The target is a DUF2171 domain-containing protein from Pseudomonadota: MHAEHATIHGEVTYREGDGMPIAIPEGPVELTHADDSVTVSWKEPDENAAGVAALPRHEYDRYVKEGKIVTGGGAGGGAGDGGGD

The starting binder is a 126-residue nanobody: EVQLLESGGGLVQPGGSLRLSCAASGFTLEYYFMSWVRQAPGKGPEWVSGIIGIGGKTYYADSVQGRFTISRDNSKNTLYLQMNSLRAEDTAVYYCARILSFRYTSGGVSYSFDSRGQGTLVTVSS

The site consists mostly of target strands, with neighboring loops. In the binder's CDR3 loop, Leu100, Phe102 and Tyr104 form backbone-to-backbone hydrogen bonds with target Ala54, Val52 and Ala50, while CDR1 and CDR2 add side-chain packing. Numbering is sequential along each chain and follows no antibody scheme.

All structures and outcomes here come from computation, so they are plausible predictions that no measurement has confirmed. Each variant is made from, and compared with, the best design so far, called the parent.

Binder Tyr111, in CDR3, only grazes target Glu16. Might the Y111F variant be expected to bind more poorly?

No; binding should be similar, and the parent stays. Phenylalanine grazes the same glutamate, and binder Tyr104 gains packing against target Ala50. The hydroxyl seems to contribute little.

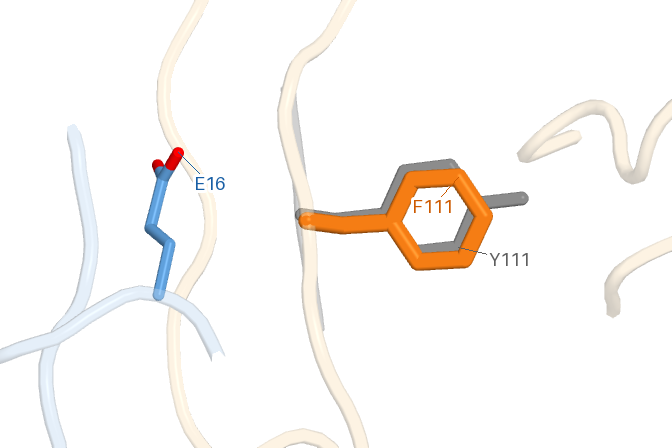
Y111F beside target Glu16, with the old side chain in gray, the new one in orange and target residues in blue. Throughout, dashed lines are the polar contacts of just the one model drawn; the description keeps to bonds found in a majority of the models.

Binder Gly55, in CDR2, has no lasting contact with the target. In predicted binding, is G55F an improvement or a regression?

Neither; it performs on par and is not kept. The phenylalanine finds no stable partner either, which probably explains why its bulk matters little.

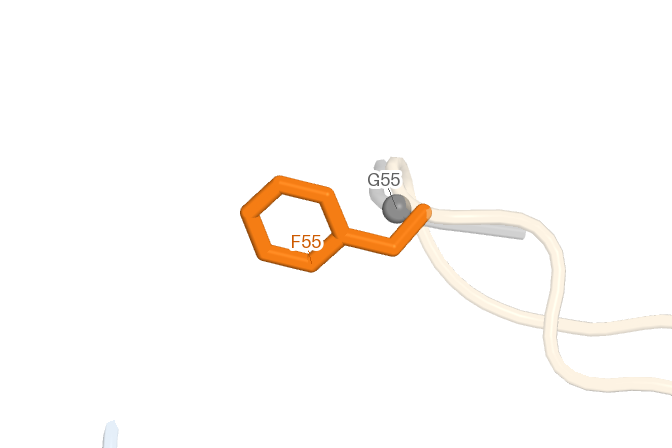
G55F, with no target residue near enough to draw.

G55F/Y104Q pairs that replacement with one at binder Tyr104, whose backbone bonds to target Ala50. Does it show enhanced predicted affinity?

Yes, greatly enhanced, and it becomes the parent. Gln104 keeps the backbone bond, and Phe55 brushes target Glu30. Binder Arg103 gains a salt bridge to target Glu44, and the backbone of binder Tyr111 bonds to target Glu16, although binder Ile54 and Ser112 lose packing. Since G55F alone is neutral, the gain presumably comes from Y104Q or the combination, perhaps because a slimmer side chain lets CDR3 settle differently.

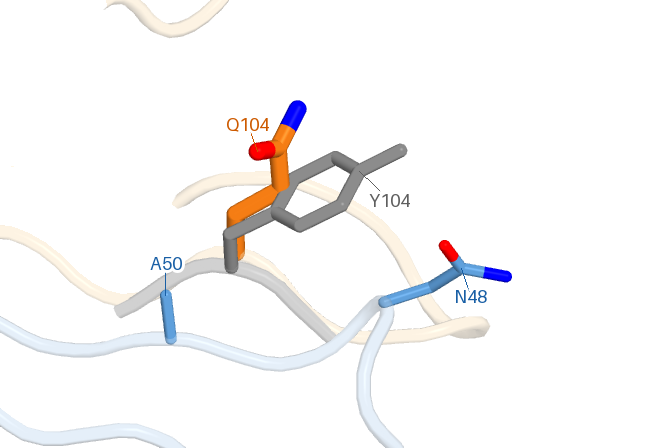
Y104Q with target Asn48 and Ala50.

Binder Thr105, in CDR3, lightly touches target Ala49. Might T105V be expected to weaken binding?

Yes, poorer binding is expected, so threonine stays. Valine makes only glancing contact with target Asn48 and Ala49. It has nearly the same shape as threonine, which suggests that the hydroxyl is useful, though the contacts do not show how.

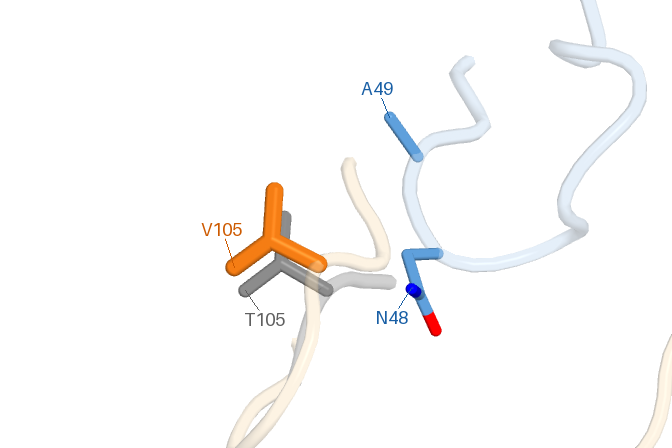
T105V with target Asn48 and Ala49.

Binder Tyr31, in CDR1, rests against target Met1 and Ala34, while binder Gln104 pairs with the backbone of target Ala50. Is Y31L/Q104V a predicted improvement or regression in binding?

A large regression, and it is discarded. Leu31 packs against target Thr32 and Ala34, and Val104 keeps the backbone bond. Binder Ser112 regains packing, but Arg103 loses its bridge to target Glu44 and binder Tyr59 leaves target Ala50. Those losses may account for the drop, and either replacement could cause them.

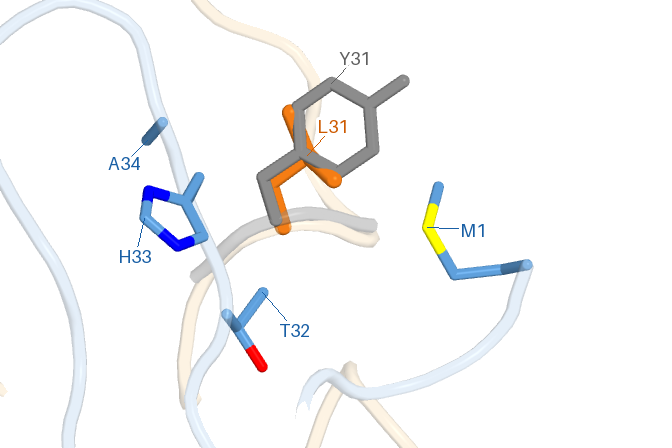
Y31L with target Met1, Thr32, His33 and Ala34.

The backbone of binder Tyr111 bonds to target Glu16, and binder Ser112 skims target Glu16 and Gly17. Does Y111A/S112E enhance modelled affinity?

No, it is sharply diminished, and the parent stands. Ala111 loses touch with the target, while Glu112 bonds to the backbone of target Gly17 and binder Lys57 meets target Lys43. Binder Arg103 switches its salt bridge from target Glu44 to Glu16. The new contacts apparently cannot make up for those surrendered.

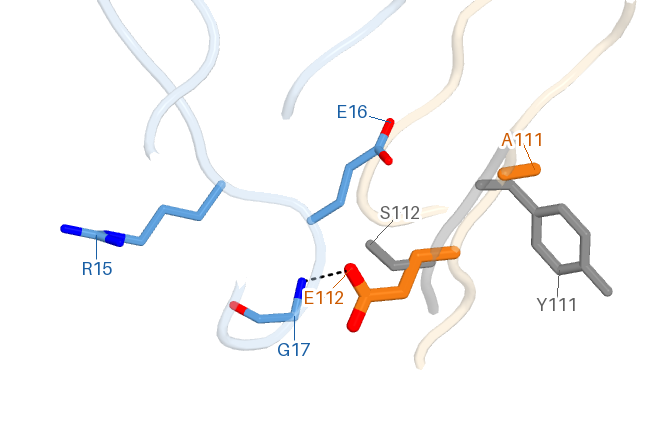
Y111A/S112E with target Arg15, Glu16 and Gly17.

Binder Tyr32, in CDR1, lies against target Ala34, and binder Arg103 bridges to target Glu44. Might Y32F/R103K be expected to bind more poorly?

Yes, it should bind less well, and neither replacement is kept. Phe32 preserves the packing, but Lys103 forms no bridge and merely brushes target Tyr14, Ala50 and Gly51. Positive charge alone seems insufficient to hold the glutamate, although the hydroxyl missing from binder position 32 may also matter.

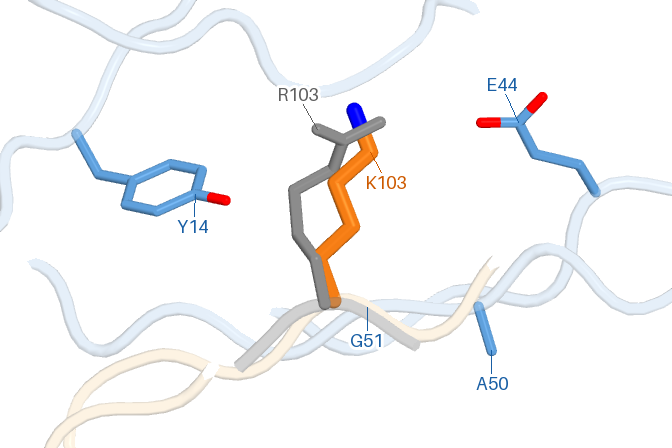
R103K with target Tyr14, Glu44, Ala50 and Gly51.

Binder Leu100 pairs with the backbone of target Ala54, and binder Ser110 hydrogen-bonds to target Glu16. For computed binding, is L100Y/S110H an improvement or a regression?

A regression, so the parent remains. Tyr100 keeps the pairing and adds a bond to the backbone of target Gly17, but His110 hardly reaches target Glu16. Binder Tyr111 also loses its bond to that glutamate, and binder Arg103 moves there from target Glu44. The histidine ring may fit poorly where serine bonds, though this pair cannot establish that.

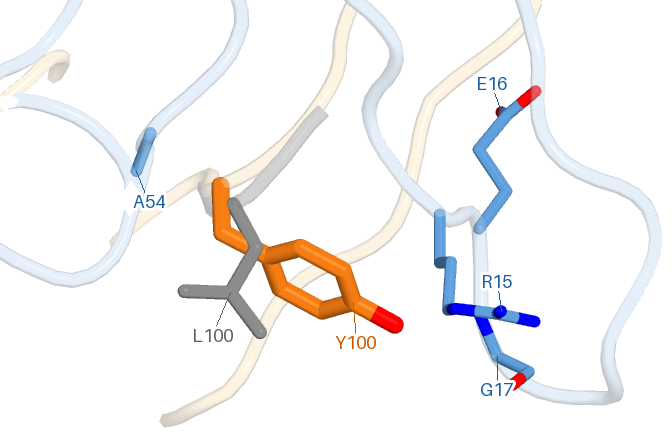
L100Y from the double variant, with target Arg15, Glu16, Gly17 and Ala54.

Does L100Y alone, at the binder position paired with target Ala54, show enhanced predicted affinity?

No, it is comparable, and leucine stays. Tyr100 again bonds to the backbones of target Ala54 and Gly17. Binder Ser101 gains packing with target Glu16, and binder Ser112 a bond to target Gly17, without evident benefit. This points to S110H, alone or in combination, as the liability in the previous variant.

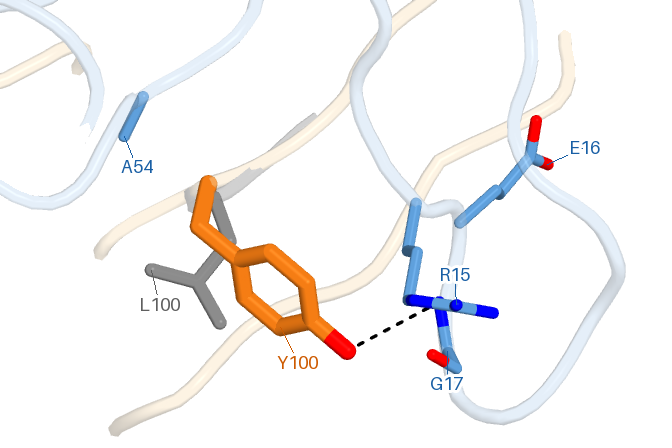
L100Y alone, with target Arg15, Glu16, Gly17 and Ala54.

Binder Tyr31 contacts target Met1 and Ala34, and binder Ser110 bonds to target Glu16. Might Y31P/S110G be expected to bind less well?

Yes, weaker binding is predicted, and the pair is dropped. Pro31 holds only target Ala34, leaving target Met1 to binder Ile54, and Gly110 has no hydroxyl to offer the glutamate. Either loss could matter, as could the changes in backbone flexibility that proline and glycine bring.

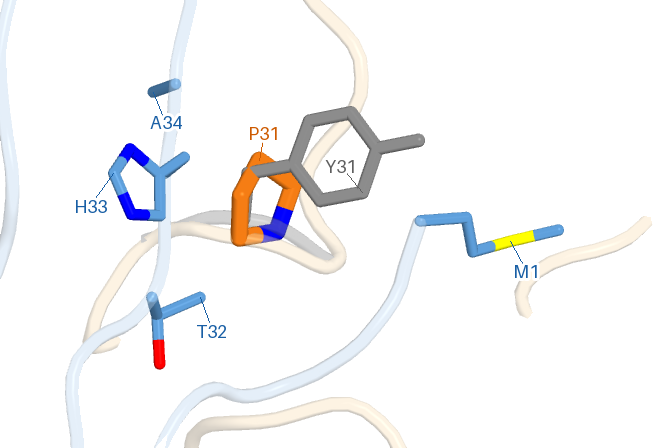
Y31P with target Met1, Thr32, His33 and Ala34.

In CDR1, binder Glu30 grazes target Thr32, and binder Tyr32 leans on target Ala34. Is E30Y/Y32F an improvement or a regression in modelled binding?

A severe regression, leaving the parent in place. Tyr30 makes no persistent contact, while Phe32 retains its packing. Binder Lys57 presses against the like-charged target Lys43, and binder Arg103 loses target Glu44. Both variants containing Y32F fare worse, which casts suspicion on that replacement without isolating it.

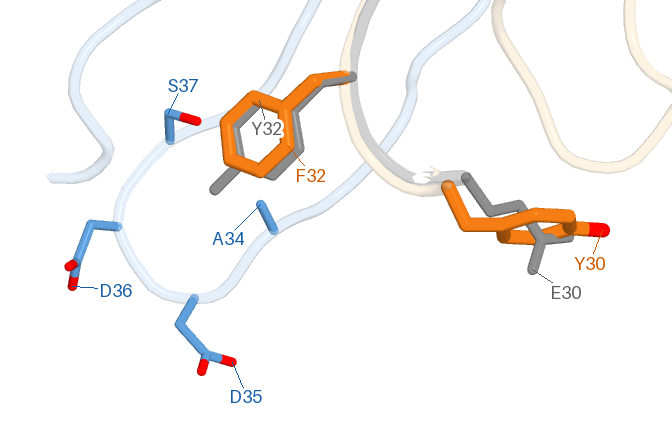
E30Y/Y32F with target Ala34, Asp35, Asp36 and Ser37.

Binder Ser112 has only faint contact with target Glu16 and Gly17. Does S112G enhance computed affinity?

No, it is diminished, so serine is retained. Gly112 loses those contacts, and binder Arg103 again trades target Glu44 for Glu16. The same switch accompanies Y111A/S112E, so serine may help hold CDR3 in a favorable shape.

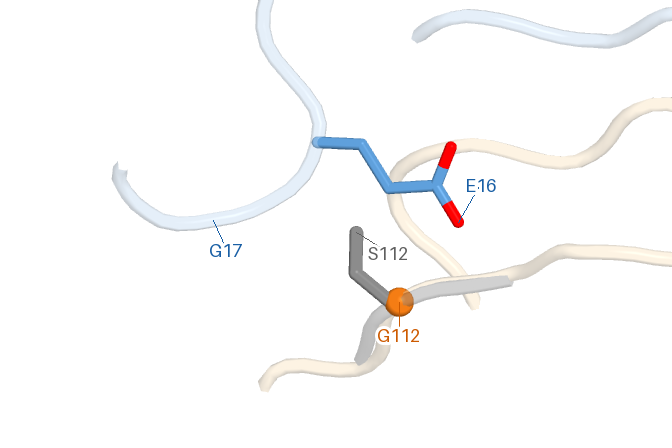
S112G with target Glu16 and Gly17.

Binder Leu29, in CDR1, makes no sustained contact with the target. Might L29I be expected to bind more poorly?

No; binding should be much the same, and the parent is unchanged. Isoleucine also stays out of the interface, and exchanging such similar hydrophobic residues probably disturbs little.

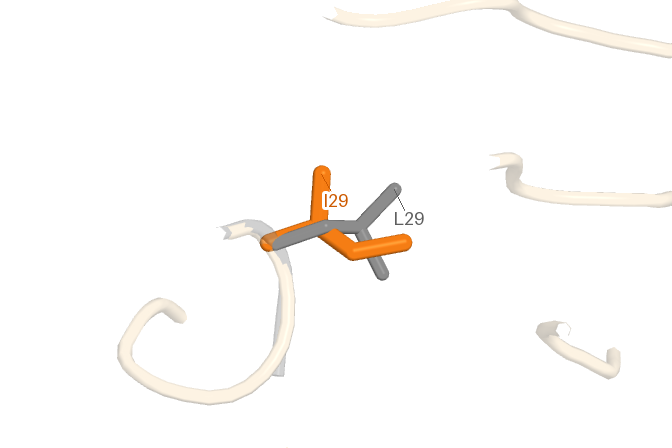
L29I, with no target residue close enough to show.

Binder Gly107, in CDR3, also lacks a regular partner on the target. In predicted binding, is G107A an improvement or a regression?

An improvement, and it joins G55F/Y104Q in the parent. Ala107 has no regular partner either, but binder Arg103 now bridges to target Glu47 as well as Glu44. Binder Tyr59 loses its packing with target Ala50, and binder Tyr111 its bond to target Glu16. Alanine restricts the backbone more than glycine does, so it may act indirectly by steadying the loop.

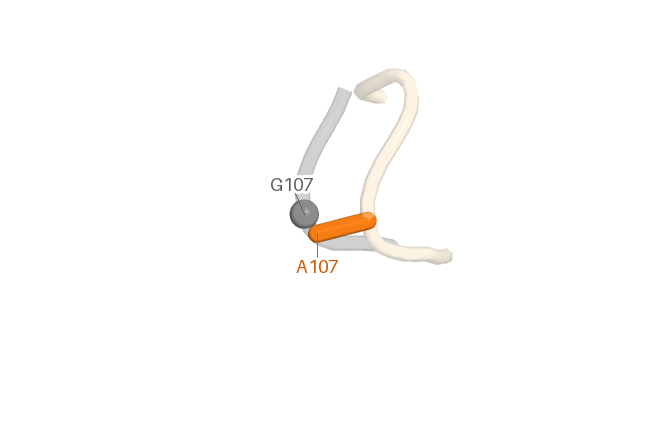
G107A, with no target residue in drawing range.

Binder Thr105 now sits against target Ala49. Does T105I show enhanced predicted affinity over this parent?

No, diminished, and it is set aside. Isoleucine maintains the packing, but binder Arg103 loses both salt bridges. Valine and isoleucine both remove the hydroxyl and both fare worse, suggesting that this position prefers some polarity.

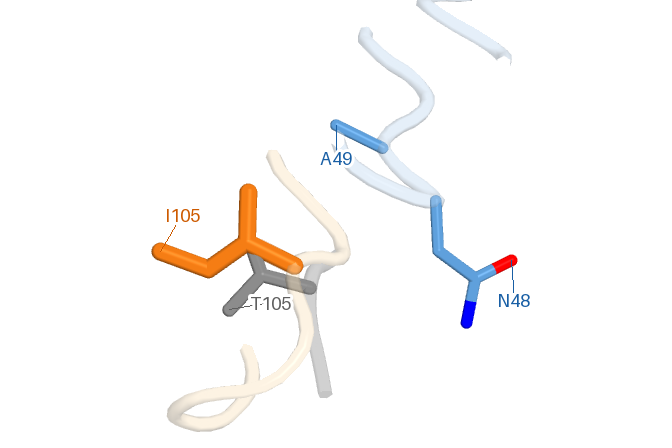
T105I with target Asn48 and Ala49.

Binder Arg103 forms salt bridges with target Glu44 and Glu47. Might R103Y be expected to bind more poorly?

No; it should bind better, and it becomes the parent. Tyr103 hydrogen-bonds to target Glu44 and packs against that residue, Ala49 and Ala50, while binder Thr105 gives up its packing. Tyrosine's advantage is probably that its hydroxyl still engages the glutamate, which lysine fails to do, while its ring covers small nonpolar residues.

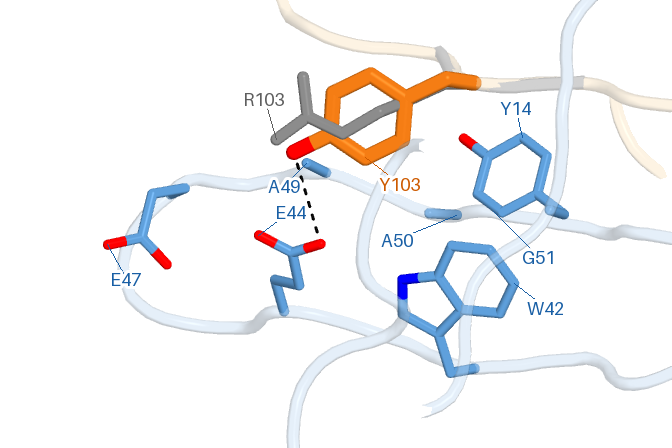
R103Y with target Tyr14, Trp42, Glu44, Glu47, Ala49, Ala50 and Gly51.

Binder Ser110 still hydrogen-bonds to target Glu16. In expected binding, is S110R an improvement or a regression?

Neither; it matches the parent and is not adopted. Arginine packs against the glutamate and forms a salt bridge with it. The cost of ordering and desolvating a long, charged side chain may cancel the added attraction.

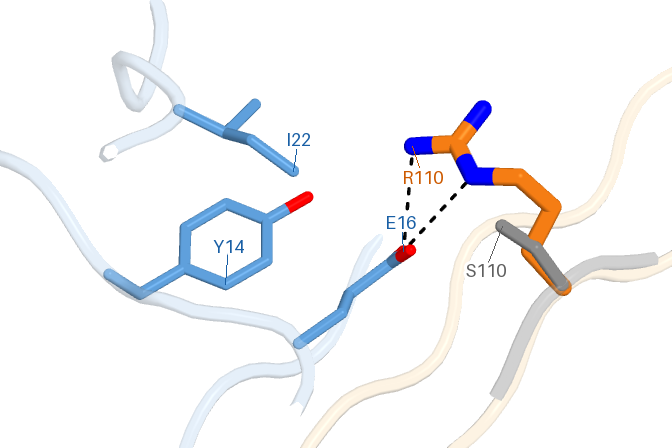
S110R with target Tyr14, Glu16 and Ile22.

The best design overall carries G55F/R103Y/Y104Q/G107A. Its interface is modelled with confidence, and it is predicted to bind far better than the starting nanobody: EVQLLESGGGLVQPGGSLRLSCAASGFTLEYYFMSWVRQAPGKGPEWVSGIIGIFGKTYYADSVQGRFTISRDNSKNTLYLQMNSLRAEDTAVYYCARILSFYQTSAGVSYSFDSRGQGTLVTVSS

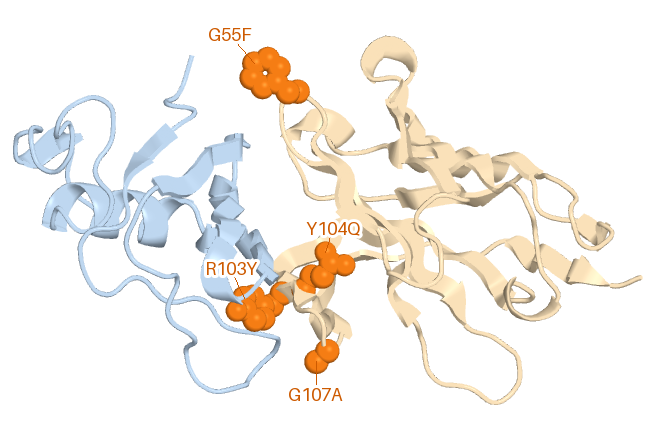
The final complex, with the target in pale blue, the binder in pale orange and the side chains that differ from the start as orange spheres.

What does this target want from a binder?

The predictions favor a CDR3 that lies along the target strand, with binder positions 100, 102 and 104 bonded through their backbones to target Ala54, Val52 and Ala50. Aromatic and aliphatic side chains surround this pairing: binder Tyr31 and Tyr32 cover target Ala34, binder Phe33 and Phe102 cover target Val52, and binder Ile52 meets target Thr32 and Thr39.

At binder position 103, they favor a side chain that engages target Glu44, with tyrosine ahead of arginine. Every variant that loses this interaction is predicted to bind worse. Binder position 110 appears to want a hydrogen-bond donor that reaches target Glu16, with serine and arginine serving about equally. The loop also does best with alanine at 107, serine at 112 and glutamine at 104, the last tested only alongside Phe55.

The predictions argue against valine or isoleucine at binder position 105 and glycine at 112. Less certainly, since the evidence comes from paired replacements, they discourage changing the CDR1 tyrosines or putting lysine at 103. Extra contacts alone promise little, so a replacement is best judged by what happens across the whole loop.